Substitutions in a nanobody against a Saccharibacteria peptidyl-prolyl isomerase

The starting design is a 126-residue nanobody (VHH) modelled against a peptidyl-prolyl cis-trans isomerase, possibly a single domain of the protein, from an unclassified Candidatus Saccharibacteria organism. Nothing here is measured by experiment: all structures and binding effects are computational predictions. Numbering runs sequentially along each chain and follows no antibody scheme.

Target sequence: MPEFTPVGDVSELQATDKTVGDGQTAAENSNVIVQYIGALASNGIIFDTSLDTDQPAAFNLNEVIPGFRQGIIGMKVGGTRQILIPSDLGYGEQGTTGIPPNSDLVFTVSLLNVSN

Starting nanobody sequence: DVQLVESGGGLVQAGGSLRLSCAASGFTFSNYPMYWGRQAPGKGREWVSGIRPKGRFTAYASSVKGRFTISRDNAKNTLYLQMNNLKPEDTALYYCVKAAGKYLVYRPGEDDFDYWGQGTQVTVSS

Computed backbone of the complex, before any changes:
Amino acid sequence: MPEFTPVGDVSELQATDKTVGDGQTAAENSNVIVQYIGALASNGIIFDTSLDTDQPAAFNLNEVIPGFRQGIIGMKVGGTRQILIPSDLGYGEQGTTGIPPNSDLVFTVSLLNVSN
Amino acid sequence: DVQLVESGGGLVQAGGSLRLSCAASGFTFSNYPMYWGRQAPGKGREWVSGIRPKGRFTAYASSVKGRFTISRDNAKNTLYLQMNNLKPEDTALYYCVKAAGKYLVYRPGEDDFDYWGQGTQVTVSS
């Protein structure tokens, strides 16, 4: 993950806007269209991304991991945000296929569209 | 129906190499992340390696990094695992795995599961 310096522990969700958008705001139950890169916070290794396809990703915010949802709420269309997610808001102590136990995560998210 | 057929396993001496293949059908292969998993005798399932739909991003368990290479041929609907410098601890049943969805941030409901093949046995003798 090119612009990310690995960190040790992430104790709480942290969101930092790289660009603040001027469009519609994402809310708790929004359908969103995003471009994103997800990496392990400890080493910057990419585990998930929409950039490996020709199309942006579409999600309902109720259907994604809690930290991704919480980090996107409040973004405005046109914005780009870095989100640091502690493991308990990600895949927890169990992890999942491809994600080790107790993995803290980092996402860079660009919000392209919101609908409710 | 999703179908994943693994092949290429066998008996090999430590330090040797094997190439596993997985023929996929019943879904649009190029739309899904794919994984290799394994299960050694008496142990739980372990994720080994994963690859994104276009093959631009790969990841490896620390125990195999530098020795194993995952790849995919989307024109042939086939997933591969090149295993080099094999060790006795690599002995396991190796599974081809289709991800439940295109994206790992998605937490699908009970109807969206990773699909695991039947596996191919790799046995590494010392």

The nanobody sits on the target mainly through CDR2 and CDR3. In CDR3, Tyr103 and Val105 lie against a largely aromatic target surface that includes Tyr36 and Phe59, while the backbone of Leu104 and Val105 hydrogen-bonds to target Asp48 and Tyr91. Binder Tyr106 and Arg107 continue along the target around Glu63. In CDR2, Arg52, Lys54, Arg56 and Phe57 gather around target Asp52, in a short helix. Binder Tyr35, Trp47 and Asp114 meet a target loop at Thr97. Each design is made from, and compared with, the best sequence so far, called the parent sequence.

Design 1. L104I in CDR3 is predicted to be tolerated, with essentially no change in binding. Like leucine, Ile104 rests against target Asp48 and hydrogen-bonds through its backbone to Asp48 and Tyr91. It adds contact with target Phe47, and binder Val105 gains packing on target Val64 and Ile65, but these bring no net benefit. The parent sequence is unchanged.

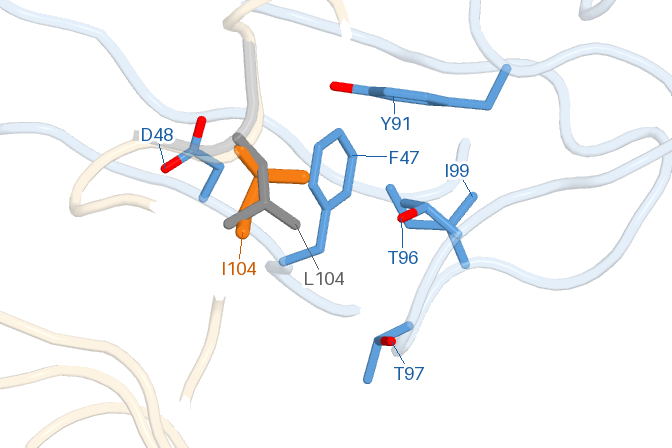
L104I with the old side chain in gray, the new one in orange and target residues, including Phe47, Asp48 and Tyr91, in blue. Only one of the repeated predictions is pictured each time, with dashes for its possible hydrogen bonds; some don't hold up in repeat predictions, and the text doesn't count them.

Design 2. With D114V in CDR3, predicted affinity falls. Binder Asp114 hydrogen-bonds to target Thr97, whereas valine has no polar side-chain atoms and only grazes that residue. The missing bond is a likely cause, although CDR2 also shifts its contacts with target Asp52. Asp114 stays.

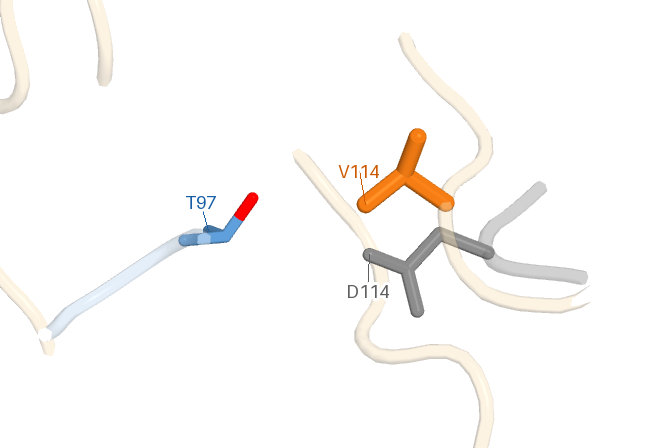
D114V beside target Thr97.

Design 3. Y103M in CDR3 sends computed binding sharply down. In the parent sequence, Tyr103 spreads across target Tyr36, Thr49, Ser50, Ala57 and Phe59. With methionine, no reliable binding arrangement emerges, so new contacts cannot be described. A flexible hydrophobic chain is presumably a poor stand-in for a flat, rigid ring, and the substitution is dropped.

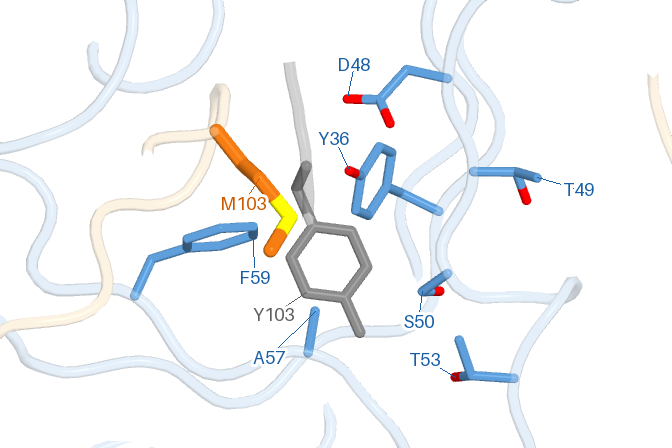
Y103M laid onto the earlier design's pose, with target Tyr36, Thr49, Ala57 and Phe59.

Design 4. Y103A is predicted to be severely damaging. Alanine removes the ring that lies against target Tyr36 and Phe59, and the nanobody's placement becomes uncertain. A methyl group can probably neither cover this surface nor offer a polar interaction in exchange. Tyr103 is retained.

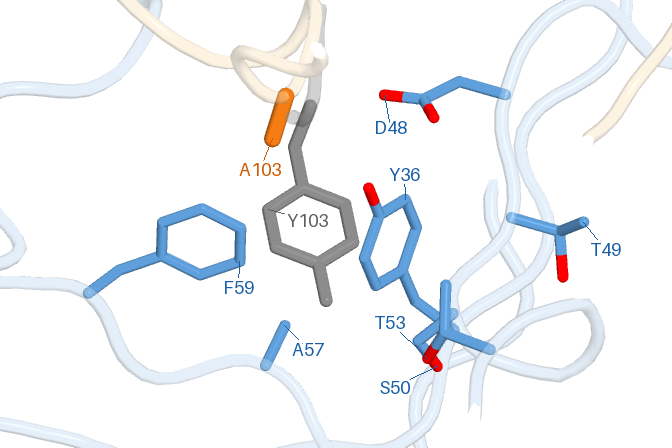
Y103A among target Tyr36, Ser50, Ala57 and Phe59.

Design 5. For Y103I, the predicted effect is strongly negative. Again the complex cannot be modelled with confidence. Isoleucine is bulky and nonpolar, so the result suggests that hydrophobicity alone does not reproduce tyrosine's fit against target Tyr36 and Phe59. The parent sequence stands.

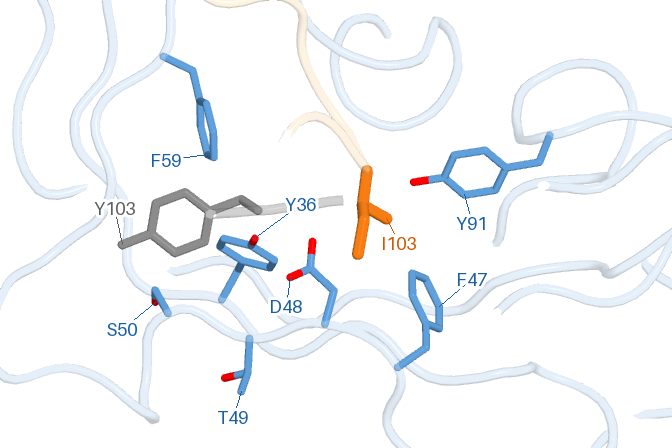
Y103I superposed on the earlier design's pose, near target Tyr36, Asp48 and Phe59.

Design 6. With Y106Q in CDR3, predicted affinity rises. Binder Tyr106 touches target Phe59 and Glu63, while Gln106 keeps only the Phe59 contact in this model. No new interaction accounts for the gain, though a slimmer, flexible amide may sit more easily beside the acidic Glu63. This design becomes the parent sequence.

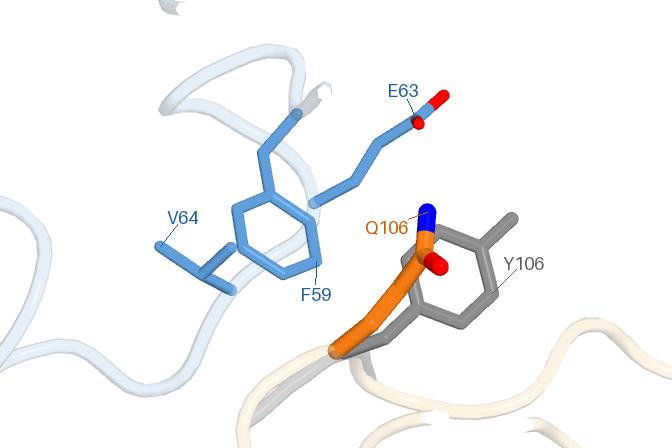
Y106Q next to target Phe59, Glu63 and Val64.

Design 7. N31H in CDR1, R52Y in CDR2 and Y103I in CDR3 together lower computed binding steeply. Binder Asn31 has no lasting target contact, but Arg52 forms a salt bridge with target Asp48, and Tyr103 covers the patch around Phe59. The variant has no dependable pose. Y103I alone had a similar predicted effect, so little can be learned about its companions, and none is carried forward.

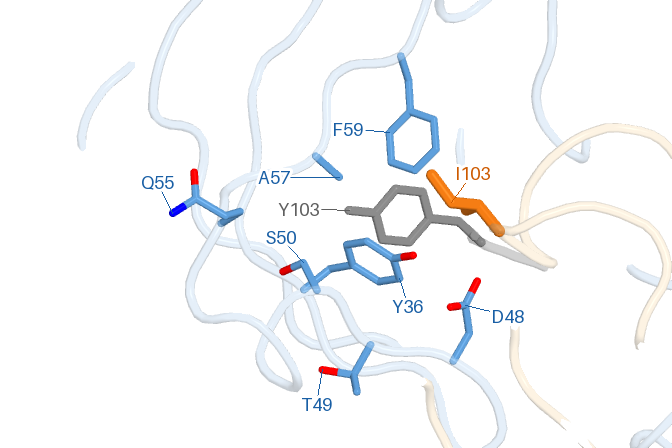
Y103I with target Tyr36, Asp48, Ala57 and Phe59.

Design 8. R52V in CDR2 is predicted to be highly damaging. Binder Arg52 pairs with target Asp48, hydrogen-bonds to the backbone of Thr49 and leans on Asp52. Valine preserves only the contact with target Asp52. Its short, branched side chain may fill the site too poorly to make up for the polar interactions it gives up. Arg52 remains.

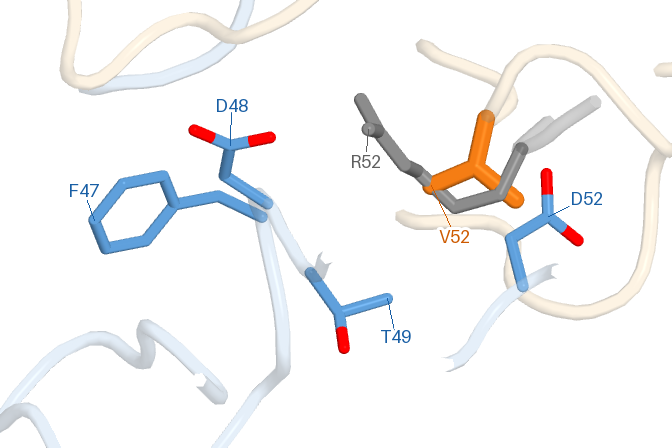
R52V facing target Asp48, Thr49 and Asp52.

Design 9. Computed binding goes down with R56E in CDR2. Binder Arg56 lies against target Asp52 and hydrogen-bonds to it through its backbone, whereas Glu56 makes no persistent contact. Binder Lys54 and Phe57 also lose interactions with that aspartate, although Arg52 and Pro53 gain some. Placing a negative charge near target Asp52 and Asp54 plausibly unsettles the loop, and the substitution is discarded.

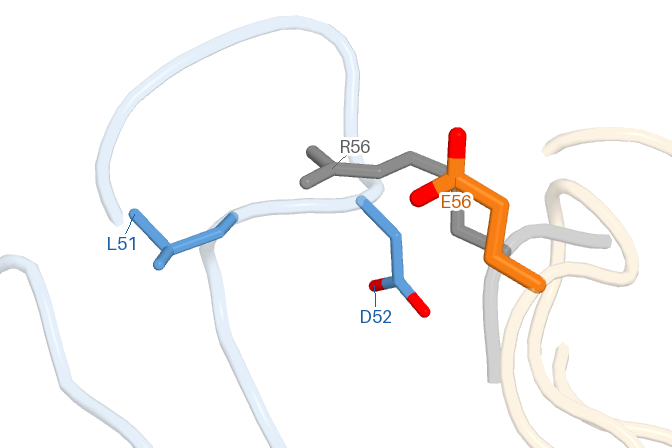
R56E near target Leu51 and Asp52.

Design 10. Y103S in CDR3 has a negative predicted effect, though a milder one than methionine, alanine or isoleucine had here. Ser103 hydrogen-bonds to target Tyr36 and Asp48 and still touches Phe59, but no longer packs against Thr49, Ser50 or Ala57. Its hydroxyl seems to recover part of what the ring provides, which may be why this variant holds a defined pose. The parent sequence keeps tyrosine.

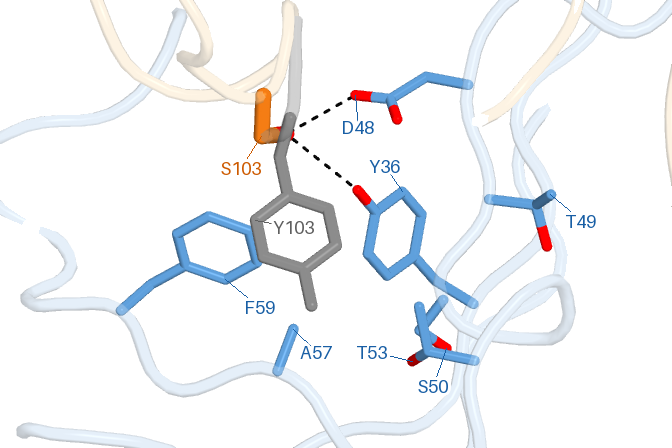
Y103S with target Tyr36, Asp48 and Phe59.

Design 11. When Y35L in CDR1 is combined with R52Y and G55K in CDR2, predicted affinity falls sharply. In the parent sequence, Tyr35 rests on target Thr97, Arg52 pairs with target Asp48, and Gly55 just brushes target Asp52. The new complex is too uncertain for its contacts to be read. Lost packing or crowding in CDR2 could contribute, but the substitutions cannot be separated, and all are dropped.

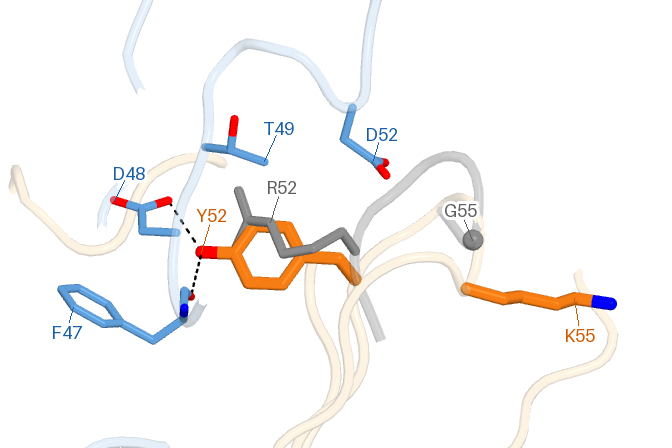
R52Y and G55K near target Phe47, Asp48, Thr49 and Asp52.

Design 12. R52L in CDR2 is predicted to be advantageous. Leu52 stays against target Asp52 while giving up arginine's salt bridge to Asp48 and hydrogen bond to Thr49. In CDR3, Leu104 gains contact with target Ile99, and Tyr103 leaves target Thr49 and Ser50. The salt bridge is evidently dispensable in the model. Valine makes the same direct contact with the opposite result, so leucine's longer reach or different branching may be what matters. The parent sequence now carries R52L and Y106Q.

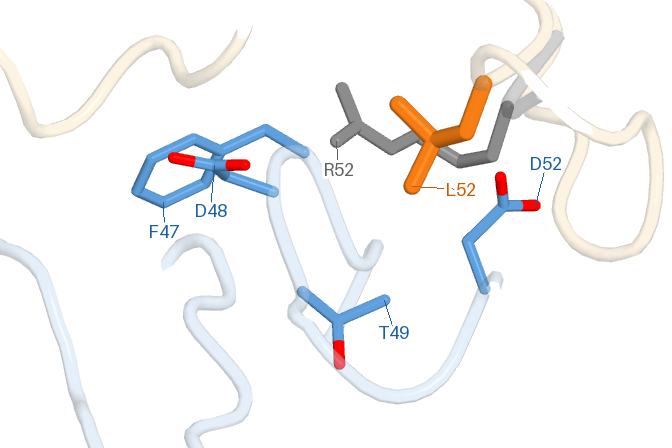
R52L beside target Phe47, Asp48, Thr49 and Asp52.

Design 13. P53Y and K54T in CDR2, with L104K in CDR3, have a strongly negative predicted effect. Tyr53 and Thr54 each hydrogen-bond to target Asp52, but binder Leu52, Gly55 and Arg56 lose interactions with it. Lys104 keeps leucine's contacts and extends to target Thr96 and the backbone of Thr97. Burying its charge beside target Phe47 and Ile99 could be costly, as could the rearranged CDR2, but neither is tested alone. The combination is not kept.

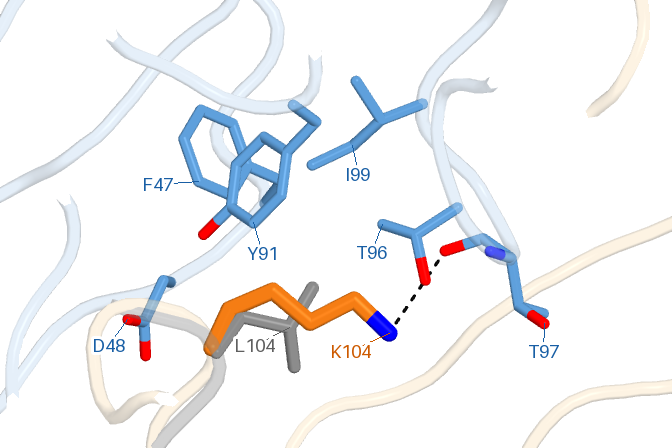
L104K among target Phe47, Asp48, Tyr91, Thr97 and Ile99.

Design 14. Computed binding goes far down with L52R in CDR2 plus L104M and Q106P in CDR3. Arg52 restores the salt bridge to target Asp48, Met104 lacks leucine's contact with target Ile99, and Pro106 touches Phe59 but not Glu63, which Gln106 reaches in the current parent sequence. Binder Val105 also loses its packing on target Ile65. Reversing R52L probably accounts for some of the decline, and proline may constrain the CDR3 backbone, but the shares are unknown. None of the substitutions is adopted.

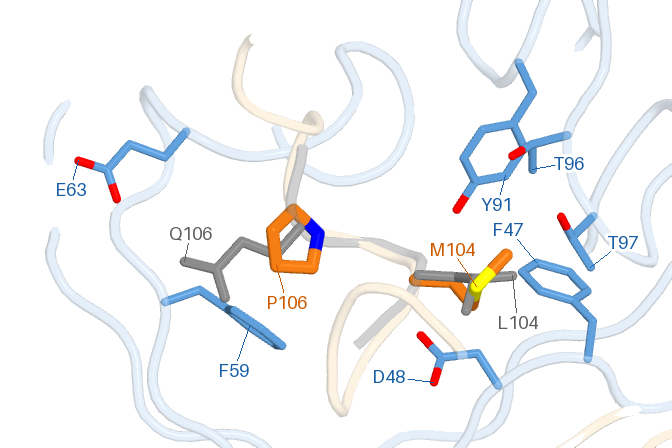
L104M and Q106P with target Phe47, Asp48, Phe59, Glu63 and Tyr91.

Design 15. L104I, now in the parent sequence containing Leu52 and Gln106, leaves predicted affinity about level. Ile104 maintains the packing on target Phe47 and Asp48 and the backbone bonds to Asp48 and Tyr91. Its contact with target Ile99 disappears, as does the bond from binder Val105 to target Tyr91, at no evident cost. The two isomers appear interchangeable here, and Leu104 stays.

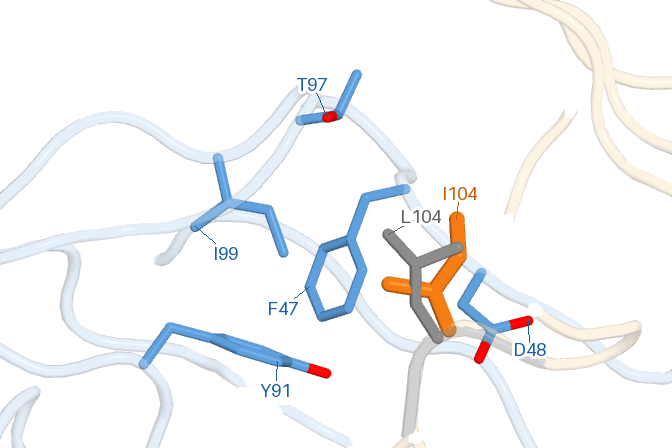
L104I beside target Phe47, Asp48, Tyr91 and Ile99.

Design 16. L52I in CDR2 causes a large fall in predicted affinity. Ile52 still touches target Asp52, but binder Lys54 comes away from target Thr53, and Arg56 loses its packing on Asp52 and its salt bridge to Asp54. Isoleucine and valine both branch at the beta carbon, unlike leucine and arginine, which suggests that bulk next to the backbone disturbs this loop. Leu52 is retained.

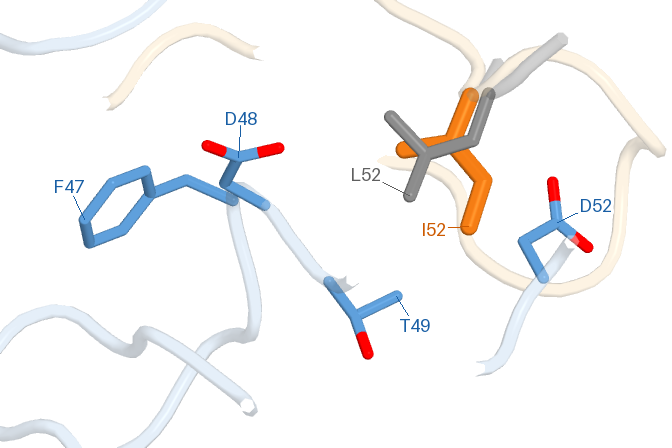
L52I with target Phe47, Asp48, Thr49 and Asp52.

Design 17. The predicted effect of F57D in CDR2 is severely negative. Binder Phe57 covers target Ile46, Thr49, Leu51 and Asp52. Aspartate keeps only the Ile46 contact and brings its negative charge close to target Asp52, while binder Leu52 and Gly55 lose their interactions with that residue. Lost hydrophobic cover and charge repulsion probably act together, despite a new salt bridge from binder Arg56. Phe57 stays.

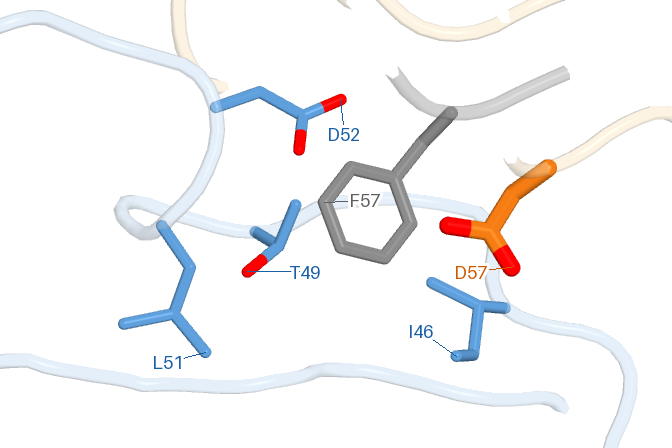
F57D against target Ile46, Thr49, Leu51 and Asp52.

Design 18. With P53L and K54R in CDR2 and L104I in CDR3, computed binding goes up. Where Pro53 hardly meets the target, Leu53 packs on target Thr53 and makes a backbone hydrogen bond to Asp52. Arg54 preserves lysine's contacts, and binder Phe57 gains a backbone bond to target Asp52 as Gly55 loses one. Ile104 exchanges packing on target Ile99 for Tyr91. Since L104I alone is neutral, the CDR2 pair is the likelier source of the gain, though neither member is isolated. All three substitutions are carried forward.

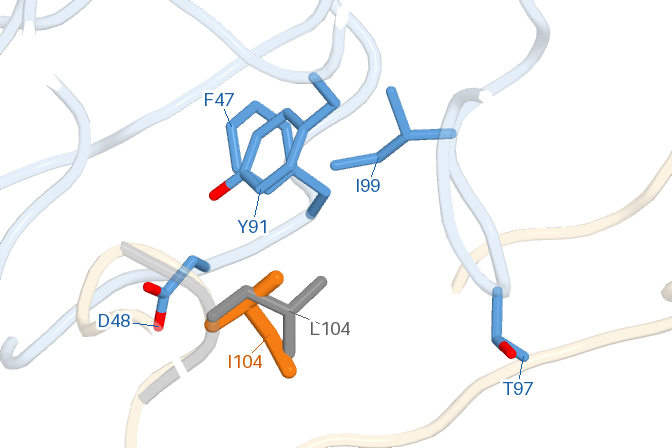
L104I among target Phe47, Asp48, Tyr91, Thr97 and Ile99.

Design 18 is the best overall. It differs from the start by R52L, P53L, K54R, L104I and Y106Q, has a confidently modelled interface, and is predicted to bind far better than the starting nanobody.

Final nanobody sequence: DVQLVESGGGLVQAGGSLRLSCAASGFTFSNYPMYWGRQAPGKGREWVSGILLRGRFTAYASSVKGRFTISRDNAKNTLYLQMNNLKPEDTALYYCVKAAGKYIVQRPGEDDFDYWGQGTQVTVSS

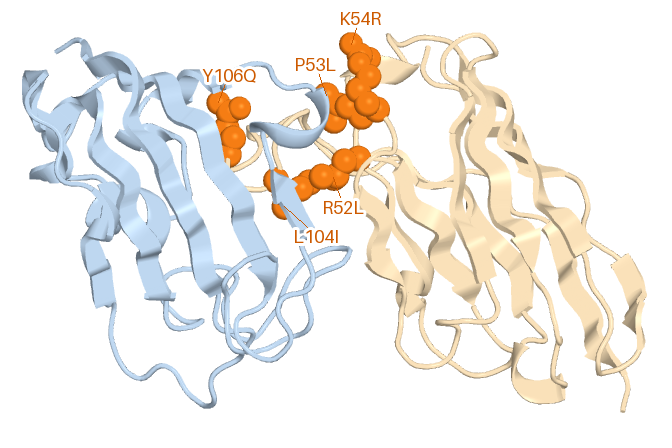
The whole final complex, with the target in pale blue, the binder in pale orange and side chains that differ from the start as orange spheres.

Against this target, the predictions favor a CDR3 that keeps Tyr103 on target Tyr36, Ala57 and Phe59, where aliphatic replacements do very poorly and serine compensates only partly. Position 104 accepts leucine or isoleucine, with its backbone bonded to target Asp48 and Tyr91. Glutamine is preferred to tyrosine at 106, beside target Glu63, and aspartate to valine at 114, where it hydrogen-bonds to target Thr97. Binder Val105, in the hydrophobic patch around target Phe59, Phe68 and Phe107, and Arg107, along target Asn62 to Ile65, also carry the interface but were never varied.

In CDR2, the predictions favor a loop that wraps target Asp52 in backbone hydrogen bonds: leucine at 52, Leu53 and Arg54 as a pair, arginine at 56 within reach of target Asp54, and phenylalanine at 57 over target Ile46 and Leu51. They argue against beta-branched residues at binder position 52, acidic residues at 56 or 57, and giving up the ring at 103.